Mutating a minibinder against a RelE/ParE family toxin

The surface this binder covers is mostly helical, a strip of hydrophobic side chains bordered by lysines and acidic residues, with both ends of the target chain close by. It belongs to a type II toxin-antitoxin system RelE/ParE family toxin from Fastidiosibacteraceae.

The target sequence: MWEIKQTKEFESWYDELTEEKAIAITKKILVIEKIGNLATLKQGSKSLKKGLFELRDKEYGLRAYYCFHGAQIVLLLNGGDKNTKKQQEKDIKKARELLENIKRGYYEQAEVKQF

The starting binder, 94 residues long: SEEEEERNEQEIVEIAKEAGVSDEQLRRLLRLLRARPLSKEEVAEFRRIVREGKGSFDDPSEFAKFVLDKLIDFILKKFFRGEEEEEEEEEEED

Predicted starting complex, target first:
């Protein structure tokens, strides 16, 4: 089983979701907690290459971006609930910026919290 | 009944907190448990699993992870009755 942590960016996004949206994305996040990178074999999760992963919920059009850190940590980077191509590109660009900060050893400075 | 569901929820909360599951994690799990409550039998099974696992971990944080892992198993069973339902939600292919 994996530890799930989140950035302040993800926390702010998640805490503003309606209850139905929060339920929808949380149940899928729990699957990642159980099986880690094998989640790409399940619906709704895929690799975006270079260590970035995308979790989607089709019911509400939600997207959560995450990465793996160390041996047993999944880090939730940011999310979105607008599905325009421009917004997706923006969300992915932000996710890669957050990922790059993690790679440079800013993990503790990014103030990640338990999810 | 609603009273039974409240008692069951309270028992889950007590078990999880005693094991060291964080308030933040528990708050998010309760969101799911309230949407699809565990039956009395499921709560009893969860309690039994936790009791049998107590003392098997040298590190208290590992016991908390064990309890969290088992609670998640029960929650996921309530939301995903079969793996085939997850496959049916794949995006359309042209």
């Amino acid at each position: 089983m994996w530890e799930i942590k989140q950035t302040k960016e993800f926390e702010s996004w998640y805490d503003e979701l309606t209850e139905e949206k929060a339920i929808a994305i949380t149940k899928k996040i729990l699957v990642i907690e159980k099986i880690g990178n094998l989640a790409t074999l399940k619906q709704g999760s895929k690799s975006l290459k270079k260590g970035l992963f995308e979790l989607r919920d089709k019911e509400y059009g939600l997207r959560a971006y995450y990465c793996f850190h160390g041996a047993q940590i999944v880090l939730l980077l940011n999310g979105g609930d607008k599905n325009t191509k421009k917004q997706q590109e923006k969300d992915i660009k932000k996710a890669r910026e957050l990922l790059e900060n993690i790679k440079r050893g800013y993990y503790e400075q990014a103030e990640v919290k338990q999810f | 009944s609603e009273e039974e569901e409240e008692r069951n929820e309270q028992e889950i909360v007590e078990i999880a907190k005693e094991a060291g599951v964080s308030d933040e994690q528990l708050r998010r799990l309760l969101r799911l448990l309230r949407a699809r409550p565990l039956s009395k039998e499921e709560v009893a099974e969860f309690r039994r699993i936790v009791r049998e696992g107590k003392g098997s971990f040298d590190d208290p944080s590992e016991f908390a992870k064990f309890v969290l892992d088992k609670l998640i198993d029960f929650i996921l069973k309530k939301f995903f009755r079969g793996e085939e339902e997850e496959e049916e939600e794949e995006e359309e292919e042209d």

Every structure and binding verdict here is computed, not measured. In the starting model, binder helix 2 sets Leu32 among the target's Ile23, Thr26, Lys27 and Leu30, while helix 4 brings Ile72, Leu76, Phe79 and Phe80 against the same target helix. Each step mutates the working design, meaning the best one so far, and only improvements are kept.

Step 1 tries Q25S with R28W, and the predicted effect is detrimental. Binder position 25 only grazes the target's Gln114 and Phe115, as either glutamine or serine. Binder Arg28 lies against the target's Tyr14 and Phe115 and forms a salt bridge with Asp15; tryptophan keeps the aromatic contacts but cannot pair with the acid. That loss may matter, though the two mutations aren't separated.

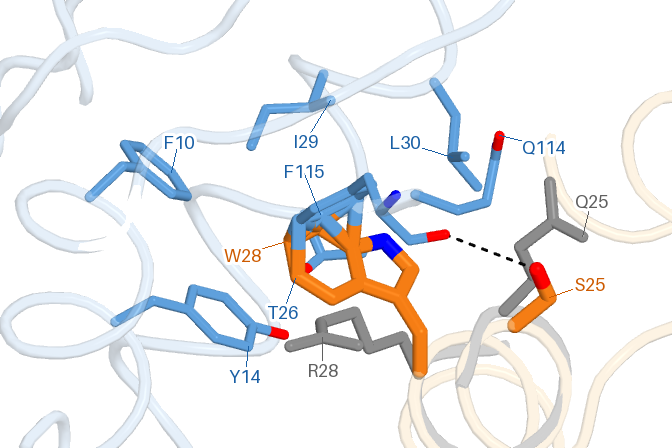
Q25S and R28W near target Tyr14, Gln114 and Phe115, with old side chains in gray, new ones in orange and target residues in blue. The close-ups each come from a single predicted structure, whose polar contacts are dashed; a bond that most other predictions lack is treated as absent in the text.

If you make R36Y, as step 2 does, predicted binding goes down. Arg36 sits in a binder loop with no lasting target contact, and tyrosine just brushes the target's Ile23 and Lys27. Meanwhile binder Leu76, Phe79 and Phe80 lose their packing against target Leu30, Ile23 and Lys27, respectively. The ring seems to offer little in return for replacing a flexible, charged side chain.

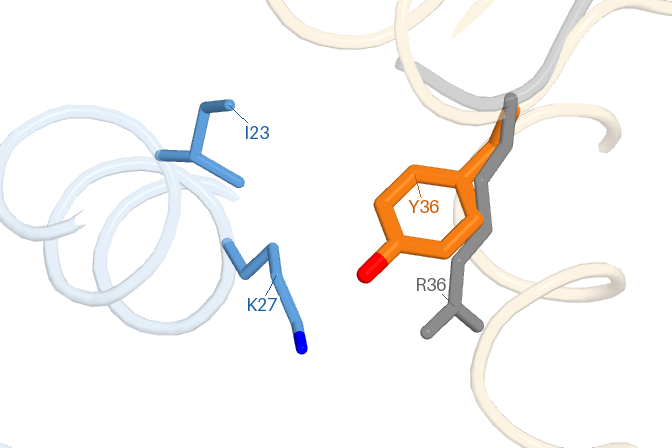
R36Y beside target Ile23 and Lys27.

With L76F and E83Q in place for step 3, modelled binding falls. Binder Leu76 rests on the target's Leu30 and Val31, whereas phenylalanine meets Val31 and Lys34. Binder position 83, in helix 5, makes no consistent contact either way. Possibly the larger, flatter ring fits this aliphatic patch less well, but the charge removed by E83Q could also count.

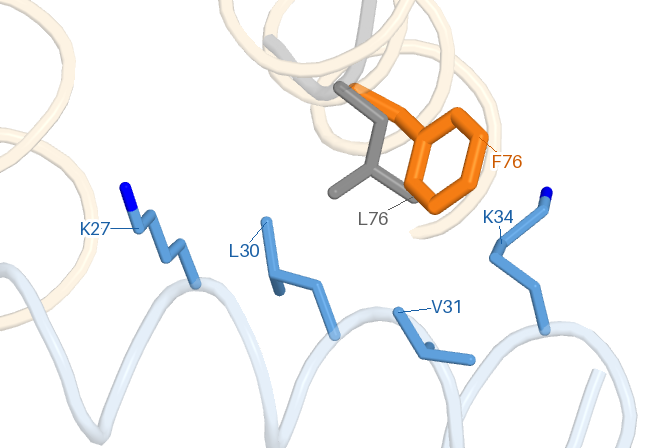
L76F with target Lys27, Leu30, Val31 and Lys34.

Step 4 brings R31K and E87Q, and the prediction is that the binder holds on about as well as before. Binder Arg31 hydrogen-bonds to the target's Tyr14, pairs with Glu19 and lies along Ala22 and Ile23; the shorter lysine manages only glancing contact. Binder Glu87 also gives up a backbone hydrogen bond with target Gln43. These interactions look useful, yet appear dispensable. Neither mutation is kept.

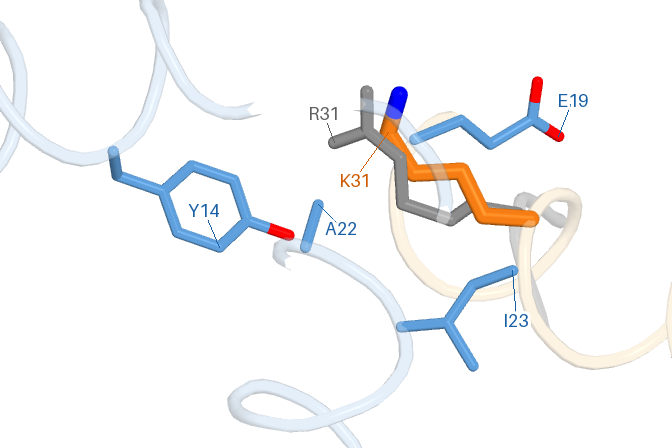
R31K with target Tyr14, Glu19, Ala22 and Ile23.

As a result of L68F and D69T in step 5, predicted affinity drops. Both original helix 4 residues touch the target's Met1, and binder Asp69 also forms a salt bridge with target Lys34. Threonine keeps the Met1 contact without the charge pair, phenylalanine meets target Glu33 instead, and the binder shifts on the surface. Either the added bulk or the missing charge could be responsible.

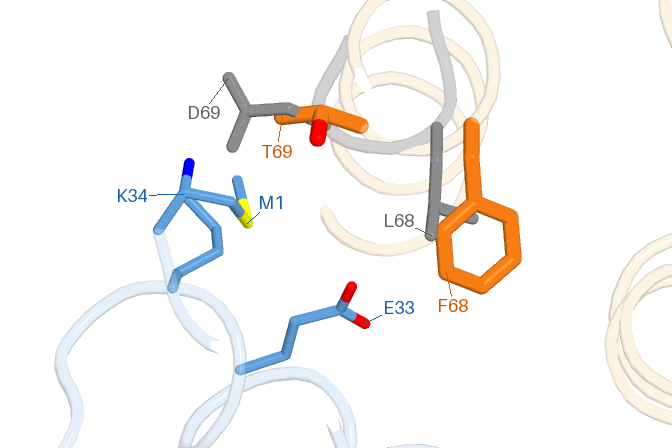
L68F and D69T near target Met1, Glu33 and Lys34.

In step 6, the binder with Q25K is expected to bind more tightly than the working design. Where glutamine only skims the target's C-terminal end, Lys25 forms a salt bridge with target Glu33 and a hydrogen bond to the backbone of Phe115. A long side chain ending in a positive charge suits both partners, which probably explains the gain, even though binder Arg31 slips off target Ile23. Q25K is carried forward.

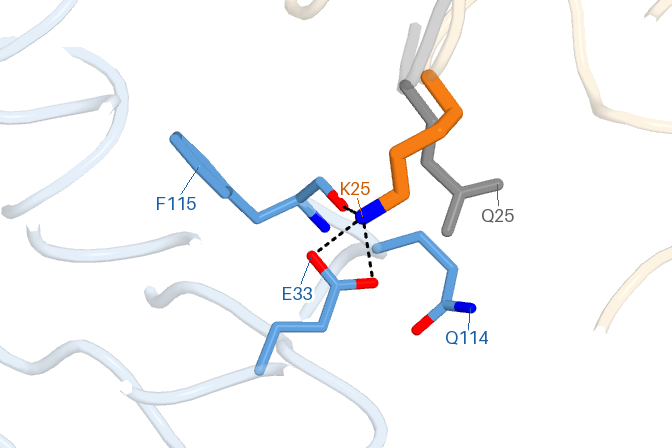
Q25K with target Glu33, Gln114 and Phe115.

Step 7 pairs L29F with L32Q, and the computed verdict is unfavorable. Binder position 29 contacts target Leu30 before and after. Glutamine at 32 keeps the target's Ile23 and Thr26 and hydrogen-bonds to the Ile23 backbone, but loses Lys27 and Leu30. Binder Arg31 regains Ile23 while losing its bridge to target Glu19. A polar amide in the middle of a hydrophobic patch is a plausible culprit, although L29F may share the blame.

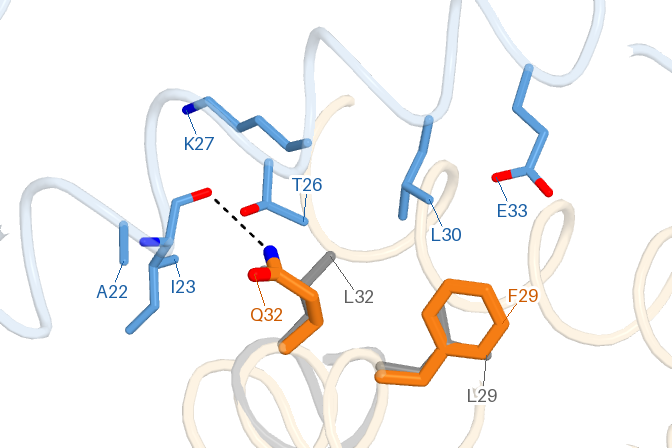
L29F and L32Q against target Ile23, Thr26, Lys27 and Leu30.

Make K25L and R28A, as in step 8, and predicted binding goes down sharply. Leucine at 25 leans on the target's Phe115 but can supply neither the Glu33 salt bridge nor the backbone hydrogen bond. Binder Arg28 also rests on Phe115 in the working design, and alanine hardly reaches it. Together they seem to strip much of the grip from this part of helix 2.

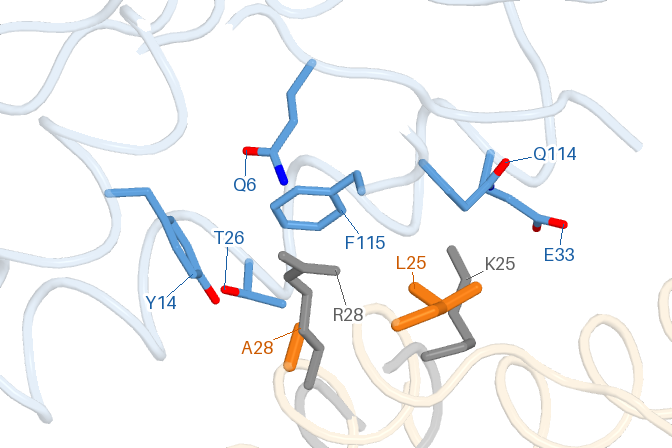
K25L and R28A near target Tyr14, Thr26, Glu33 and Phe115.

With D69Q and D73Q in step 9, computed binding falls. Both binder aspartates form salt bridges with the target's Lys34, and neutral glutamines preserve neither. Gln69 still touches target Met1, but the binder moves and its Ile72 loses contact with Lys34. Taken with step 5, this suggests that negative charge around that lysine helps hold helix 4 in place.

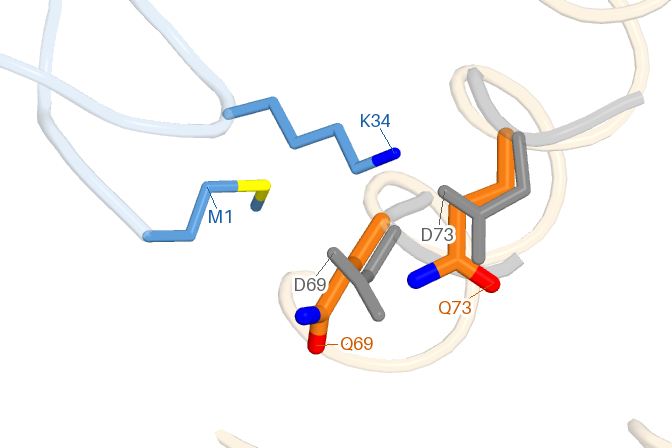
D69Q and D73Q with target Met1 and Lys34.

Step 10 introduces E24I and E86R, and by the prediction the binder holds the target better. Binder Glu24 has no stable contact, and isoleucine there only brushes the target's Gln114 and Phe115. Binder Glu86 grazes target Lys42, while arginine makes no lasting contact at all. The contacts don't explain the gain, and neither mutation can be credited alone. Both join Q25K in the working design.

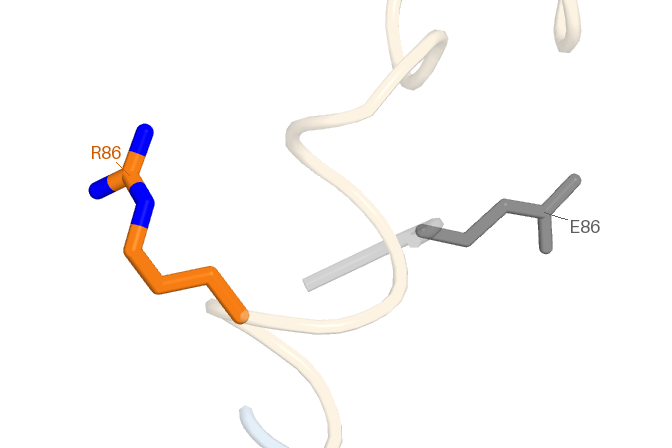
E86R, with the old binder overlaid on the new pose and no target residue near enough to draw.

As a result of E87F in step 11, predicted affinity is essentially neither gained nor lost. Binder Glu87 now only skims the target's Gln43, and phenylalanine settles against Leu41 and Lys42. Extra packing from helix 5, away from the main patch, apparently buys little, so Glu87 stays.

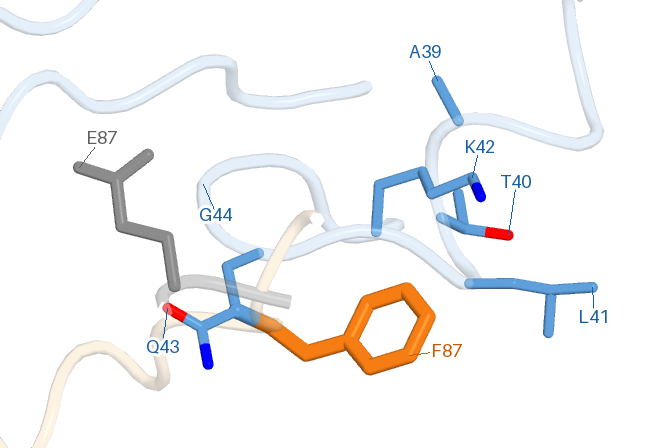
E87F near target Leu41, Lys42 and Gln43, with the old binder overlaid on the new pose.

In step 12, the binder with E9L and R36Y is expected to bind far less tightly than the working design. Position 9, in binder helix 1, has no regular target contact as either residue. Tyr36 gains a hydrogen bond to the target's Lys27, but binder Leu76 comes off target Leu30 and Val31, and Phe79 off Ile23. The resemblance to step 2 points toward R36Y without clearing E9L.

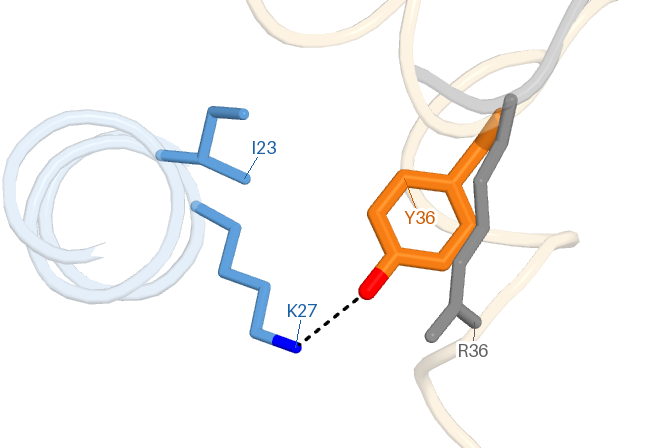
R36Y with target Ile23 and Lys27.

Step 13 combines L32V with R36Y, and the predicted effect is strongly detrimental. The shorter valine keeps the target's Thr26 and Lys27 but no longer reaches Ile23 or Leu30. Binder Tyr36 lies against Lys27 and hydrogen-bonds to it, while binder Phe79 loses Ile23 and Phe80 loses Lys27 and Val31. Thinner hydrophobic packing may contribute, but valine's share of the damage is unknown.

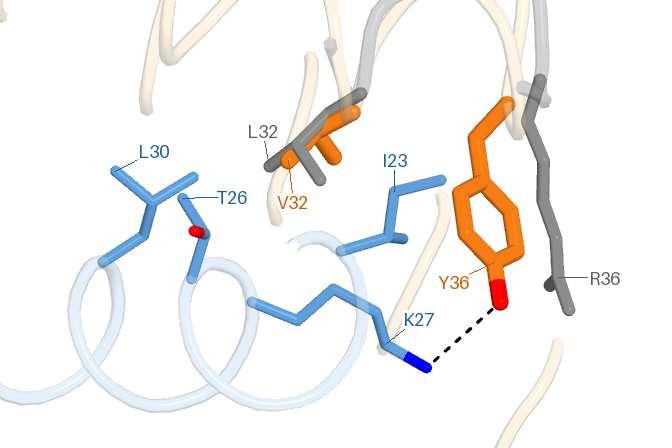
L32V and R36Y with target Ile23, Thr26, Lys27 and Leu30.

If you make R31L and I72R for step 14, modelled binding roughly stays put. Leu31 drops arginine's polar links to the target's Tyr14 and Glu19 and sits on Ala22, Ile23 and Thr26. Arg72 keeps isoleucine's contacts with target Leu30 and Lys34, loses Met1 and forms a salt bridge with Glu33, though its charge comes close to the positive Lys34. Elsewhere, binder Leu76 picks up target Lys27, while Leu32 loses Leu30 and Asp69 loses Met1. Gains and losses may cancel, and the pair is not kept.

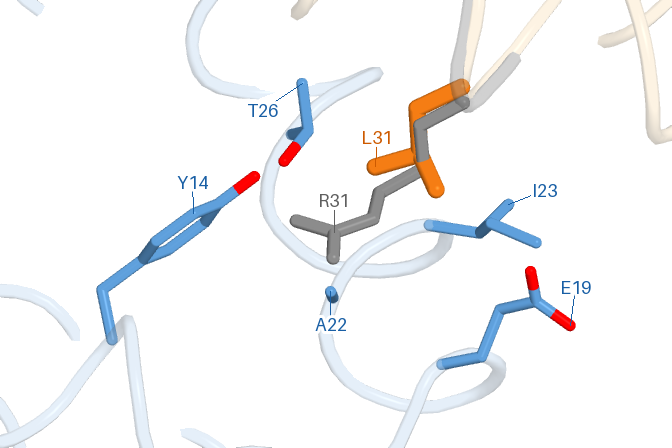
R31L among target Tyr14, Glu19, Ala22, Ile23 and Thr26.

With R36Y alone on the current working design in step 15, predicted binding falls steeply. Unlike arginine, the tyrosine hydrogen-bonds to target Lys27, and this time no contacts are lost elsewhere. So R36Y is enough for a large drop without E9L or L32V, and the loosened helix 4 packing seen earlier cannot be the whole reason. The contacts leave this penalty unexplained.

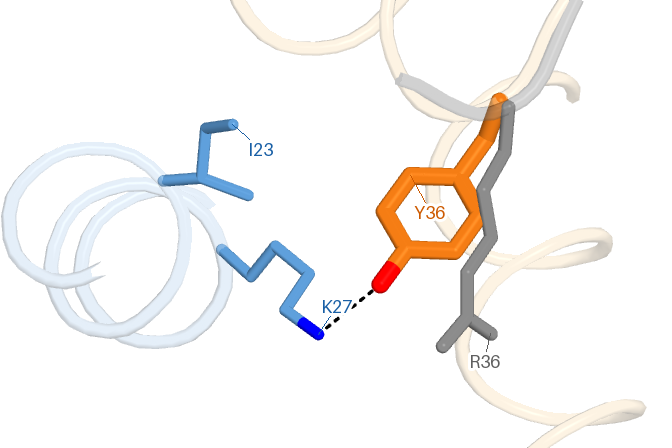
R36Y next to target Ile23 and Lys27.

Step 16 takes R31L by itself, and the binder is predicted to bind about the same. Leucine keeps the target's Ala22 and Ile23 without the polar bonds to Tyr14 and Glu19, and binder Phe80 loses target Val31. This agrees with step 4 that arginine is not essential here, and implies that I72R has little net effect alongside R31L. The working design keeps Arg31.

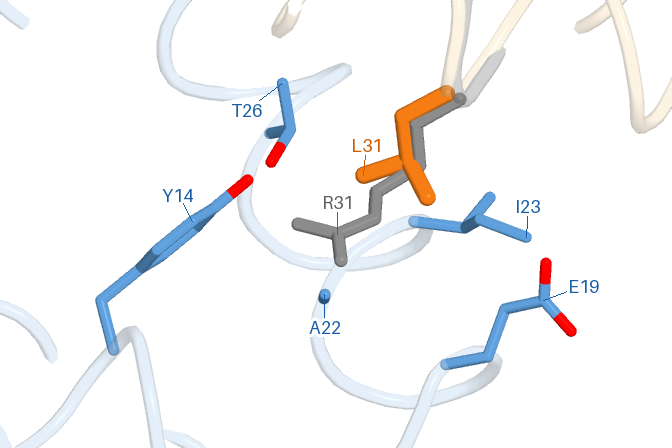
R31L with target Tyr14, Glu19, Ala22 and Ile23.

The best design overall is the one from step 10, carrying E24I, Q25K and E86R. It is predicted to bind far better than the start, and its interface is modelled with confidence.

Its sequence: SEEEEERNEQEIVEIAKEAGVSDIKLRRLLRLLRARPLSKEEVAEFRRIVREGKGSFDDPSEFAKFVLDKLIDFILKKFFRGEEEREEEEEEED

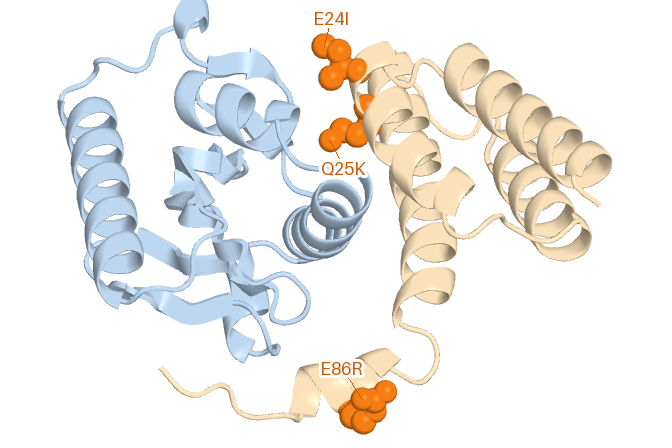
The whole final complex, with the target in pale blue, the binder in pale orange and side chains that differ from the start as orange spheres.

For this target, the predictions favor a hydrophobic center with matched charges around it. In the model, binder Leu29, Leu32, Ile72, Leu76, Phe79 and Phe80 cover the strip formed by the target's Ile23, Lys27, Leu30 and Val31. Leucine looks safest at 32 and 76, though its replacements were only tried with other mutations. At the edges, the clearest preference is lysine at binder position 25, reaching target Glu33 and the Phe115 backbone. The predictions also support keeping Arg28 against target Tyr14 and Phe115, acids at 69 and 73 facing target Lys34, and Ile24 with Arg86 as a pair.

Binder positions 31 and 87 appear tolerant, and 72 accepts arginine, at least alongside Leu31. The predictions argue most firmly against tyrosine at 36, even when it gains a hydrogen bond. On the evidence of paired mutations, they also discourage a smaller or polar residue at 32, removing the positive charges at 25 and 28, and neutralizing the acids that meet the target's Lys34.